Reshaping an antibody interface against ribosome-binding factor A

A protein surface that mixes charged and greasy side chains poses an awkward chemical problem. Its charges need partners if they are to give up their water, while its hydrocarbon needs a close-fitting cover. The site considered here, on bacterial ribosome-binding factor A, was such a surface, with helices and loops bearing aspartates, glutamates, arginines and several hydrophobic residues. The binder was an antibody Fv, made of a heavy-chain and a light-chain variable domain.

Target sequence: MKSINLQRTESLLMELIPQALSNLDDERINSLPITGVNCKNGKYDAIVYFDGSDFDKDEIKAIISLLNRANGRIKSDVLASTSWYKCPNFTFVNDTSLEKSKHIEDLFAQIKKTKSSEE

Starting binder: VH: QVHLVQSGSELKKPGASVKVSCKASGYVSTFNRFKWVRQAPGQGLEWMGWIKRKNRNPAYAQGFTGRFVFSLDTSVDTAFLEISSLKTEDTGIYYCATNPKQNPQQQGLHSYNLRVWGRGTLVTVSS VL: QSVLTQPPSASGTPGQSVNISCSGSSSDDDILYWYWYQQLPGTAPKLLIYRGNKKESGVPDRFSGSKSDTSASLAISGLRSEDEADYYCATDPLDTNAELFGGGTKLTVL

Predicted complex (target, then binder):
């Protein structure tokens, strides 16, 4: 279960990341829909989901490459809109129903594993 | 629907200048860049660069950073290509092109392909 | 920068199929998109194929595109005399906001 501060961070990033993307000059990624943000460690790492349903596997690989090359500018833009000392690193992932569901289930199983280790 | 109408043929001497126009009409808000392509006689297509509508910021391909100037008059949705100090090797057809959105709700990754083309402007430079 | 290589010419007879290849240089593994343009004699180029395998509206079904990481192919089945034209591949290298054109392939229908 996530803390209220992590949930607030995810909600803020859901607003700020699309704004940062829209400021990019590269029309191949600057209107890419963001569908979710998951903060594993709060202030250090964020998984950022985008809607890649219109694209094949090679196109998804290329989109992620473009996003990674722009990561510094995205982070700088997000940080400038906050009072944060440090922006999380963004890991961009294609949002699919099955992969998104599996990722959430893996995280839940990891939490359950740590809790049930006494049994 | 976007249409691009280019100015007519030009006959010039070496050392002169020429200014080619490309007027956009229709749903002009659906694109942001005028792109320019050159084709010398009997040769292939050569990308020259682009100019953005929103901020008039040009970008030039390698080899087009000197005598070639892109400009824009947003009041009449018209892009211009000016070539100074014309040389005989500047002879060719100069196309403008763009990639409009197919509808206003189009989102996601867009390509820079050239979907709409002007008919081209022939510039002839001869002594 | 990437260089796009096409054969300078291709030929076929009416009713045959023809493929026109296009390949990029080995130094650019992240070719994002492939495009194909048709240029009929005396006319402006026309977009046929975008994003490697997607047909532009109004393009006959006999035209199709295929792609890989470093290459693309334009296929024309049921070849017709009106398909005699120059064909250009193009791409958007990931490192630039620039389009690159291949040298063009002159298709002759015999």
């Amino acid at each position: 279960m996530k803390s209220i501060n992590l949930q607030r961070t995810e909600s803020l990033l859901m607003e700020l990341i699309p704004q940062a993307l829209s400021n990019l000059d590269d029309e191949r990624i600057n209107s890419l829909p963001i569908t979710g943000v998951n903060c594993k460690n709060g202030k250090y790492d964020a998984i950022v989901y985008f809607d890649g349903s219109d694209f094949d596997k090679d196109e998804i690989k290329a989109i992620i490459s473009l996003l990674n090359r722009a990561n510094g500018r995205i982070k700088s833009d997000v940080l400038a809109s906050t009072s944060w000392y440090k922006c999380p690193n963004f890991t961009f992932v294609n949002d699919t129903s099955l992969e998104k569901s599996k990722h959430i289930e893996d995280l839940f199983a990891q939490i359950k594993k740590t809790k049930s280790s006494e049994e | 629907q976007v249409h691009l109408v280019q100015s007519g043929s030009e006959l010039k001497k070496p050392g002169a200048s020429v200014k080619v126009s490309c007027k956009a009409s229709g749903y002009v808000s659906t694109f942001n860049r005028f792109k320019w392509v050159r084709q010398a006689p009997g040769q292939g297509l050569e990308w020259m660069g682009w100019i953005k509508r929103k901020n008039r910021n040009p970008a030039y391909a390698q080899g087009f950073t000197g005598r070639f100037v892109f400009s824009l008059d947003t009041s009449v949705d018209t892009a211009f290509l000016e070539i100074s100090s014309l040389k005989t090797e500047d002879t060719g057809i100069y196309y403008c092109a763009t990639n409009p959105k197919q509808n206003p709700q189009q989102q996601g990754l867009h390509s820079y392909n050239l979907r709409v083309w002007g008919r081209g402007t022939l510039v002839t430079v001869s002594s | 920068q990437s260089v796009l290589t096409q054969p300078p010419s291709a030929s076929g007879t009416p009713g045959q199929s023809v493929n026109i290849s296009c390949s990029g240089s080995s130094s650019d593994d992240d070719i994002l998109y492939w495009y194909w343009y048709q240029q009929l004699p005396g006319t402006a180029p026309k977009l046929l194929i975008y994003r490697g395998n997607k047909k532009e509206s109004g393009v006959p079904d006999r035209f199709s595109g295929s792609k890989s990481d470093t290459s693309a192919s334009l296929a024309i089945s049921g070849l017709r005399s009106e398909d005699e034209a120059d064909y250009y591949c193009a791409t958007d290298p990931l490192d630039t906001n620039a389009e690159l054109f291949g040298g063009g392939t002159k298709l002759t229908v015999l």

Residues are numbered sequentially along each chain, not by an antibody convention. Every structure and every effect on binding described here came from computation, not from experiment. Each round changed the baseline, meaning the best design so far. At first this was the starting binder, which could not be placed on the target with confidence.

Round 1 put threonine in place of heavy-chain Asn55, in CDR-H2. This form was predicted to grip the target about as tightly as the baseline. One small polar side chain had replaced another, and neither design had a reliable binding pose from which to read contacts. The substitution was not kept.

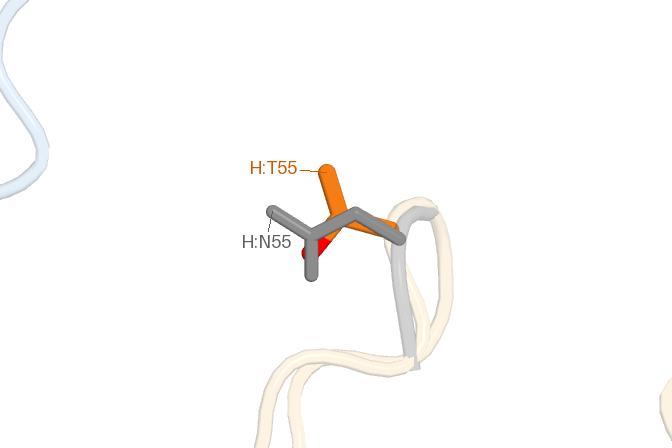
Threonine in place of heavy-chain Asn55, with the old side chain gray and the new one orange; target residues, blue in these close-ups, are too distant to appear here. Dashes in these pictures mark polar contacts in a single prediction; the text goes by what most predictions agree on, which may be fewer bonds.

Round 2 tried glutamate in place of heavy-chain His110, in CDR-H3. Its predicted binding was judged worse than the baseline's. An added negative charge may have been unwelcome near an acidic surface, but the pose was uncertain both before and after, so no contact could support that idea. Histidine stayed.

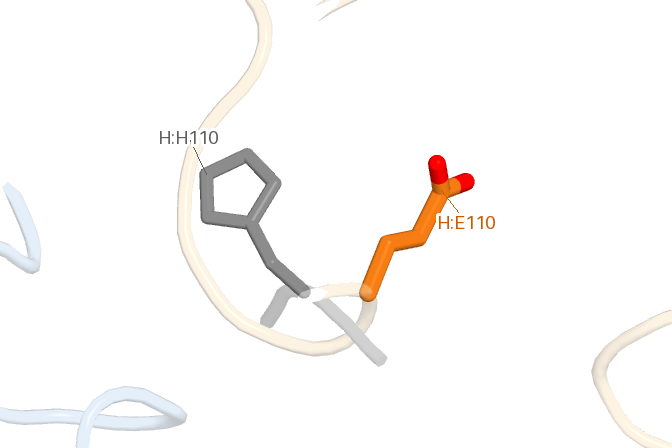
Glutamate in place of heavy-chain His110, with the old binder laid onto the new pose and no target residue near enough to draw.

Round 3 combined three light-chain substitutions: glutamine in place of Asp30 in CDR-L1, and tyrosine in place of Pro93 and tryptophan in place of Leu94 in CDR-L3. The prediction flagged a possible loss of affinity. Large aromatic rings can bury much surface, but only where there is room for them. With no dependable pose, the loss could not be traced to any one change, and all three were dropped.

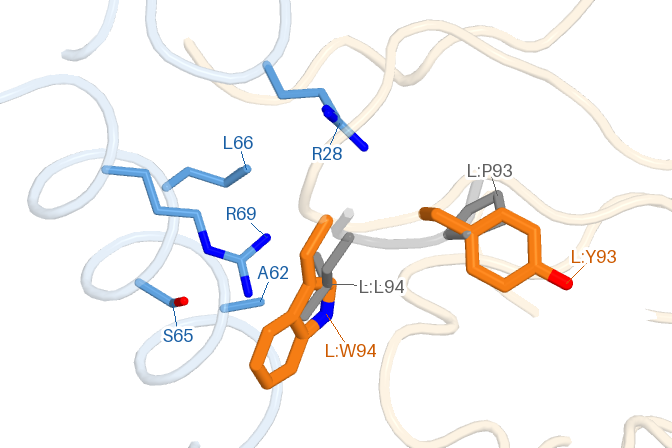
Tryptophan in place of light-chain Leu94 and tyrosine in place of Pro93, with the old binder laid onto the new pose, beside target Arg28, Ala62, Ser65, Leu66 and Arg69.

Round 4 placed phenylalanine at heavy-chain Arg33 in CDR-H1, alanine at heavy-chain Ser111 in CDR-H3, and threonine at light-chain Asn97 in CDR-L3. Against the baseline, the computed result was far better, and a credible pose now emerged. Heavy-chain Ala111 rested against target Glu27, where a methyl group could suit the hydrocarbon stem of the glutamate. Heavy-chain Phe33 and light-chain Thr97 made no lasting contact with the target, though they may have helped shape the loops. The credit belonged to the three together, and all entered the new baseline.

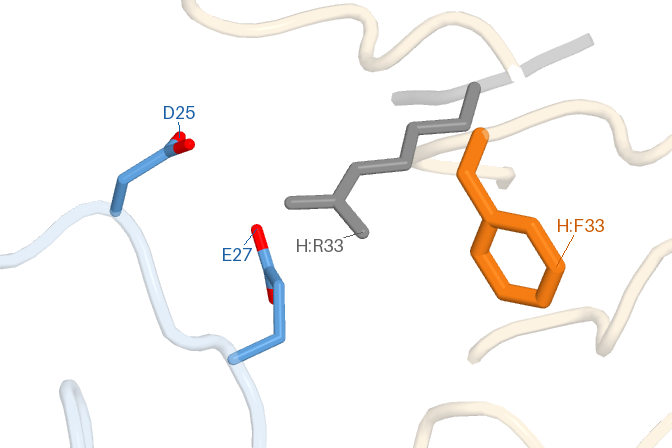
Phenylalanine in place of heavy-chain Arg33, shown with target Asp25 and Glu27.

Round 5 made two heavy-chain substitutions, serine in place of Asn32 in CDR-H1 and glycine in place of Pro104 in CDR-H3. With this pair, predicted affinity rose. Asn32 had both hydrogen-bonded to target Glu27 and packed against it, whereas serine kept only the hydrogen bond. Position 104 did not steadily touch the target in either form. The contacts therefore did not explain the gain, although glycine may have allowed the loop a shape that proline forbade. Both substitutions were carried forward.

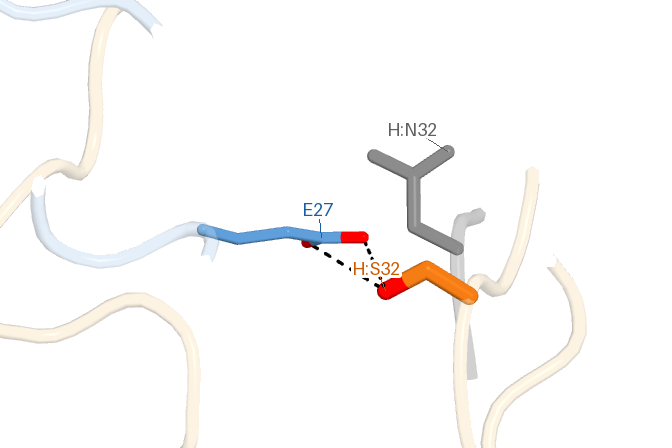
Serine in place of heavy-chain Asn32, shown with target Glu27.

Round 6 used asparagine in place of heavy-chain Lys52, in CDR-H2. This form was predicted to hold the target far less tightly. The lysine had engaged target Asp25 in three ways, through a salt bridge, a hydrogen bond to its backbone and direct packing. With asparagine, the pose was no longer reliable. A short, neutral amide presumably could supply neither the reach nor the charge that this aspartate called for, and lysine was retained.

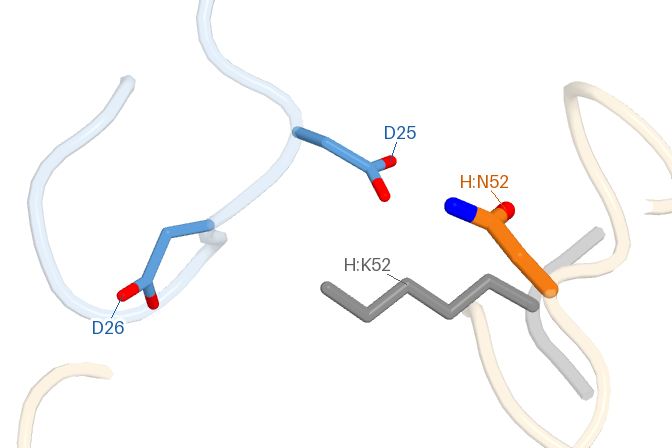
Asparagine in place of heavy-chain Lys52, with the variant laid onto the earlier design's pose, beside target Asp25 and Asp26.

Round 7 introduced alanine in place of heavy-chain Gln107, in CDR-H3. The variant's modelled binding was judged worse than the baseline's. Glutamine had only grazed target Phe55, and alanine made no persistent contact. So faint a touch hardly accounted for the loss, and the glutamine may also have supported the loop's conformation. The baseline was unchanged.

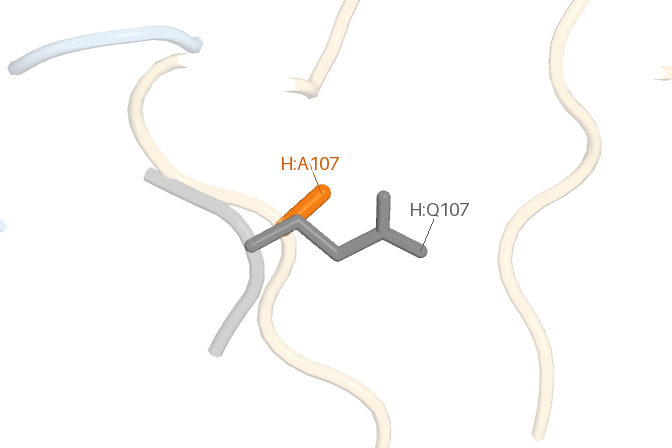
Alanine in place of heavy-chain Gln107, with no target residue close enough to be shown.

Round 8 put valine in place of light-chain Asp92, in CDR-L3. The prediction suggested little or no effect on affinity. The aspartate had no stable target contact in this baseline, and valine merely brushed target Arg28. Elsewhere, light-chain Arg51 gained a salt bridge to target Glu59 and a hydrogen bond to the backbone of target Asp54, while light-chain Lys67 took over from light-chain Lys54 as the partner of target Asp56. The rearranged charge pairs brought no evident net benefit, and valine was not adopted.

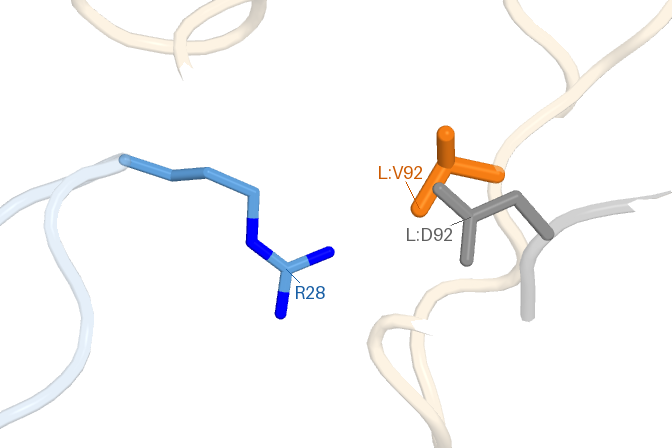
Valine in place of light-chain Asp92, shown with target Arg28.

Round 9 brought together tryptophan in place of heavy-chain Gly108 and glutamate in place of heavy-chain Leu109, both in CDR-H3, with asparagine in place of light-chain Arg51 in CDR-L2. The computed outcome was far worse than the baseline, with no trustworthy pose. Heavy-chain Leu109 had nestled against target Phe55, Glu59, Ala62 and Ile63, so glutamate would have brought a charge into a largely hydrophobic patch, next to another carboxylate. Heavy-chain Gly108 had lightly touched target Glu27, Arg28 and Phe55, perhaps leaving little room for an indole ring. Light-chain Arg51 had hydrogen-bonded to the backbone of target Asp58. Any of the three changes could have contributed, and none was kept.

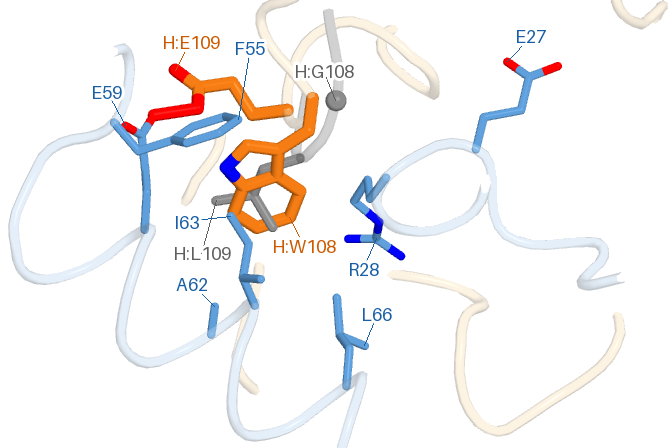
Glutamate in place of heavy-chain Leu109 and tryptophan in place of Gly108, shown with target Glu27, Arg28, Phe55, Glu59, Ala62, Ile63 and Leu66.

Round 10 tried histidine in place of heavy-chain Tyr112, in CDR-H3. With histidine, predicted affinity fell sharply. Tyrosine had hydrogen-bonded to the backbone of target Asp25 and Glu27 while lying against Glu27 and Arg28. Histidine still hydrogen-bonded to Glu27 and packed against Arg28, but lost the Asp25 bond and the packing on Glu27. Heavy-chain Leu109 also lost its packing against target Phe55, and heavy-chain His110 its hydrogen bond to target Glu59. New salt bridges, from light-chain Arg51 to target Glu59 and from light-chain Asp92 to target Arg28, did not compensate. The smaller ring apparently could not span this target loop as tyrosine had, and tyrosine stayed.

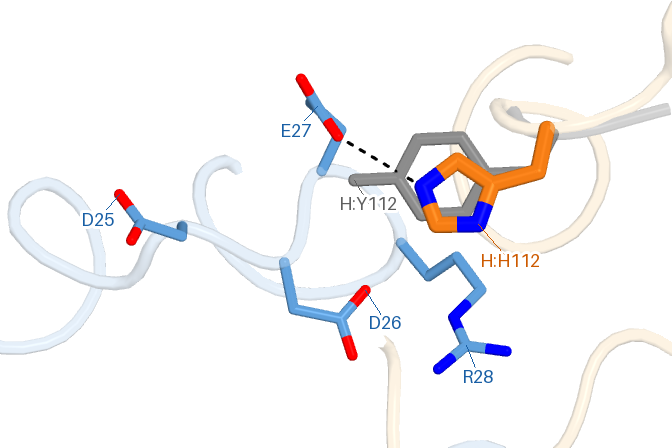
Histidine in place of heavy-chain Tyr112, shown with target Asp25, Asp26, Glu27 and Arg28.

Round 11 paired asparagine in place of heavy-chain Tyr112 with two light-chain substitutions, glutamate in place of Asp28 in CDR-L1 and isoleucine in place of Pro93 in CDR-L3. This form was expected to grip the target far less tightly, and its pose became uncertain. Light-chain Asp28 had made no steady contact, and Pro93 had only skimmed target Arg28. Losing the tyrosine's ring and hydroxyl was thus the likeliest cause, though the round did not isolate it. All three were discarded.

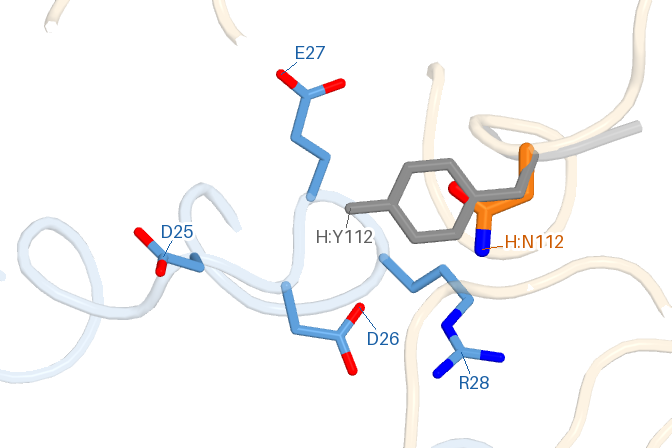
Asparagine in place of heavy-chain Tyr112, shown with target Asp25, Asp26, Glu27 and Arg28.

Round 12 put phenylalanine in place of light-chain Arg51, in CDR-L2. Its predicted binding was judged better than the baseline's. Arginine had offered a hydrogen bond to the backbone of target Asp58, whereas the phenyl ring lay against Asp58, Glu59 and Ala62 on the target helix. Heavy-chain His110 also gained packing against Glu59, although light-chain Tyr33 lost its packing against target Ala62, as did light-chain Leu94 against target Arg69. The ring probably covered the alanine and the carbon portions of the acidic residues better than a flexible, charged side chain could. An acidic neighborhood, in other words, need not call for a positive charge at every position. This variant became the baseline.

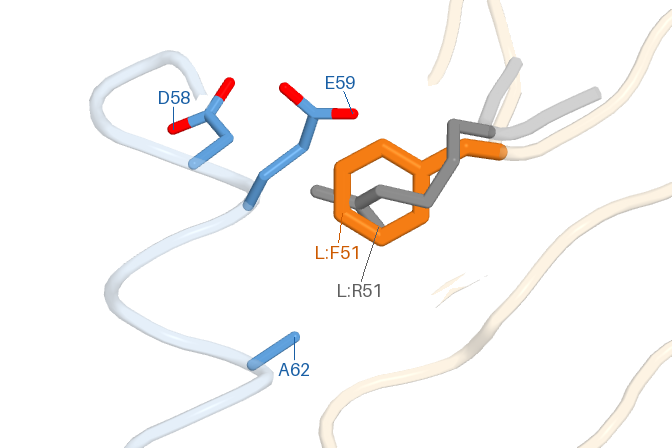
Phenylalanine in place of light-chain Arg51, shown with target Asp58, Glu59 and Ala62.

Round 13 changed two heavy-chain residues in CDR-H2, with arginine in place of Lys52 and leucine in place of Lys54. The prediction indicated essentially unchanged affinity. Arginine reproduced the lysine's salt bridge, backbone hydrogen bond and packing with target Asp25, consistent with a need for a long, positive side chain at position 52. Lys54 had made only glancing contact with target Ser22 through Asp25, and leucine packed against Asp25 instead. The pair offered no clear advantage and was not carried forward.

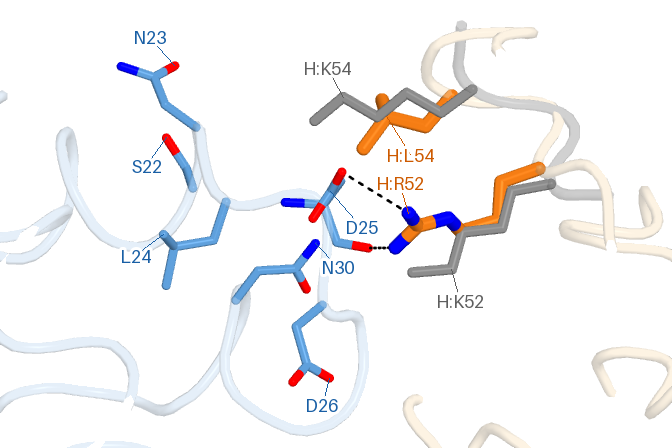
Arginine in place of heavy-chain Lys52 and leucine in place of Lys54, shown with target Ser22, Asn23, Leu24, Asp25, Asp26 and Asn30.

Round 14 combined glycine in place of heavy-chain Tyr112 with leucine in place of light-chain Ile31, in CDR-L1. The computed result was worse than the baseline. Glycine kept none of the tyrosine's hydrogen bonds or packing, and light-chain position 31 had no steady target contact either way. Heavy-chain Gln106 gained packing against target Ser31, which was not enough to compensate. The missing tyrosine was again the probable cause, although the contacts did not explain why the loss was milder than with histidine. Neither substitution was kept.

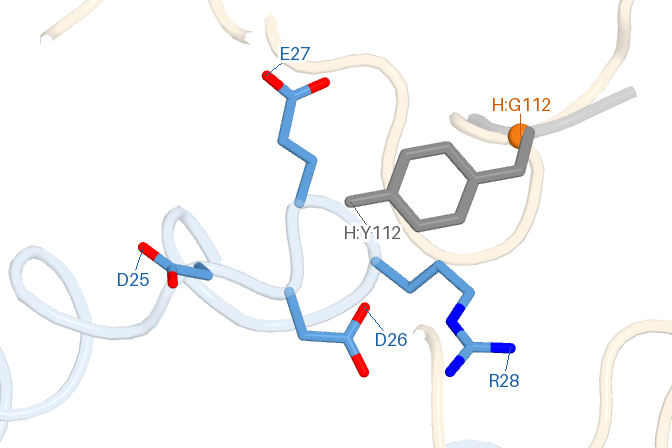
Glycine in place of heavy-chain Tyr112, shown with target Asp25, Asp26, Glu27 and Arg28.

The best design overall was the one from round 12. It carried heavy-chain Ser32, Phe33, Gly104 and Ala111 together with light-chain Phe51 and Thr97. It was predicted to bind far better than the starting binder, and its modelled interface was a confident one.

Final binder: VH: QVHLVQSGSELKKPGASVKVSCKASGYVSTFSFFKWVRQAPGQGLEWMGWIKRKNRNPAYAQGFTGRFVFSLDTSVDTAFLEISSLKTEDTGIYYCATNPKQNGQQQGLHAYNLRVWGRGTLVTVSS VL: QSVLTQPPSASGTPGQSVNISCSGSSSDDDILYWYWYQQLPGTAPKLLIYFGNKKESGVPDRFSGSKSDTSASLAISGLRSEDEADYYCATDPLDTTAELFGGGTKLTVL

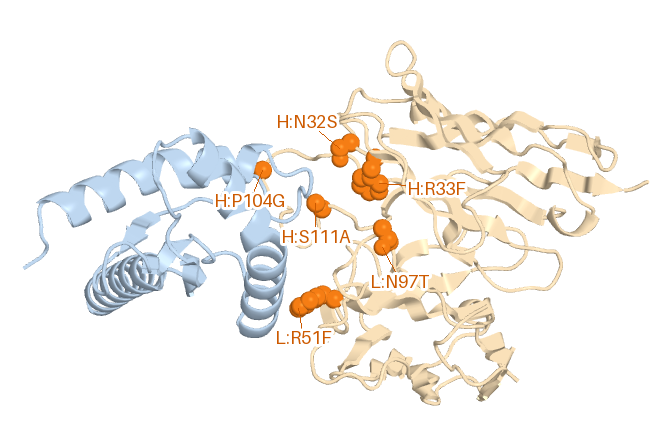
The whole final complex, with the target pale blue, the binder pale orange and the side chains that differ from the start shown as orange spheres.

Taken together, the predictions favored a binder that engaged two neighboring parts of the target. At the loop from Asp25 to Arg28, they favored a long, positive side chain at heavy-chain 52 for Asp25, and tyrosine at heavy-chain 112 to combine backbone hydrogen bonds with ring packing. Small residues attended target Glu27, with heavy-chain Ser32 as a hydrogen-bond partner and Ala111 as a packing surface, though neither was tested alone.

Along the helix from Asp58 to Arg69, the predictions favored hydrophobic cover from heavy-chain Leu109 and light-chain Phe51 and Leu94, with heavy-chain His110 hydrogen-bonding to target Glu59. Polar pairs completed the modelled interface: light-chain Lys54 met target Asp56 and Glu59, light-chain Lys67 met target Asp58, light-chain Asp92 met target Arg28, and the backbone of light-chain Pro93 hydrogen-bonded to target Arg69.

The predictions argued against a short, neutral residue at heavy-chain 52, smaller replacements for heavy-chain Tyr112, alanine at heavy-chain 107 and glutamate at heavy-chain 110. Less certainly, because these came only in combinations, they also disfavored glutamate at heavy-chain 109 and bulky rings at heavy-chain 108 or light-chain 93 and 94. Extra salt bridges did not by themselves improve predicted binding, and the favored designs preserved close packing alongside well-placed charges.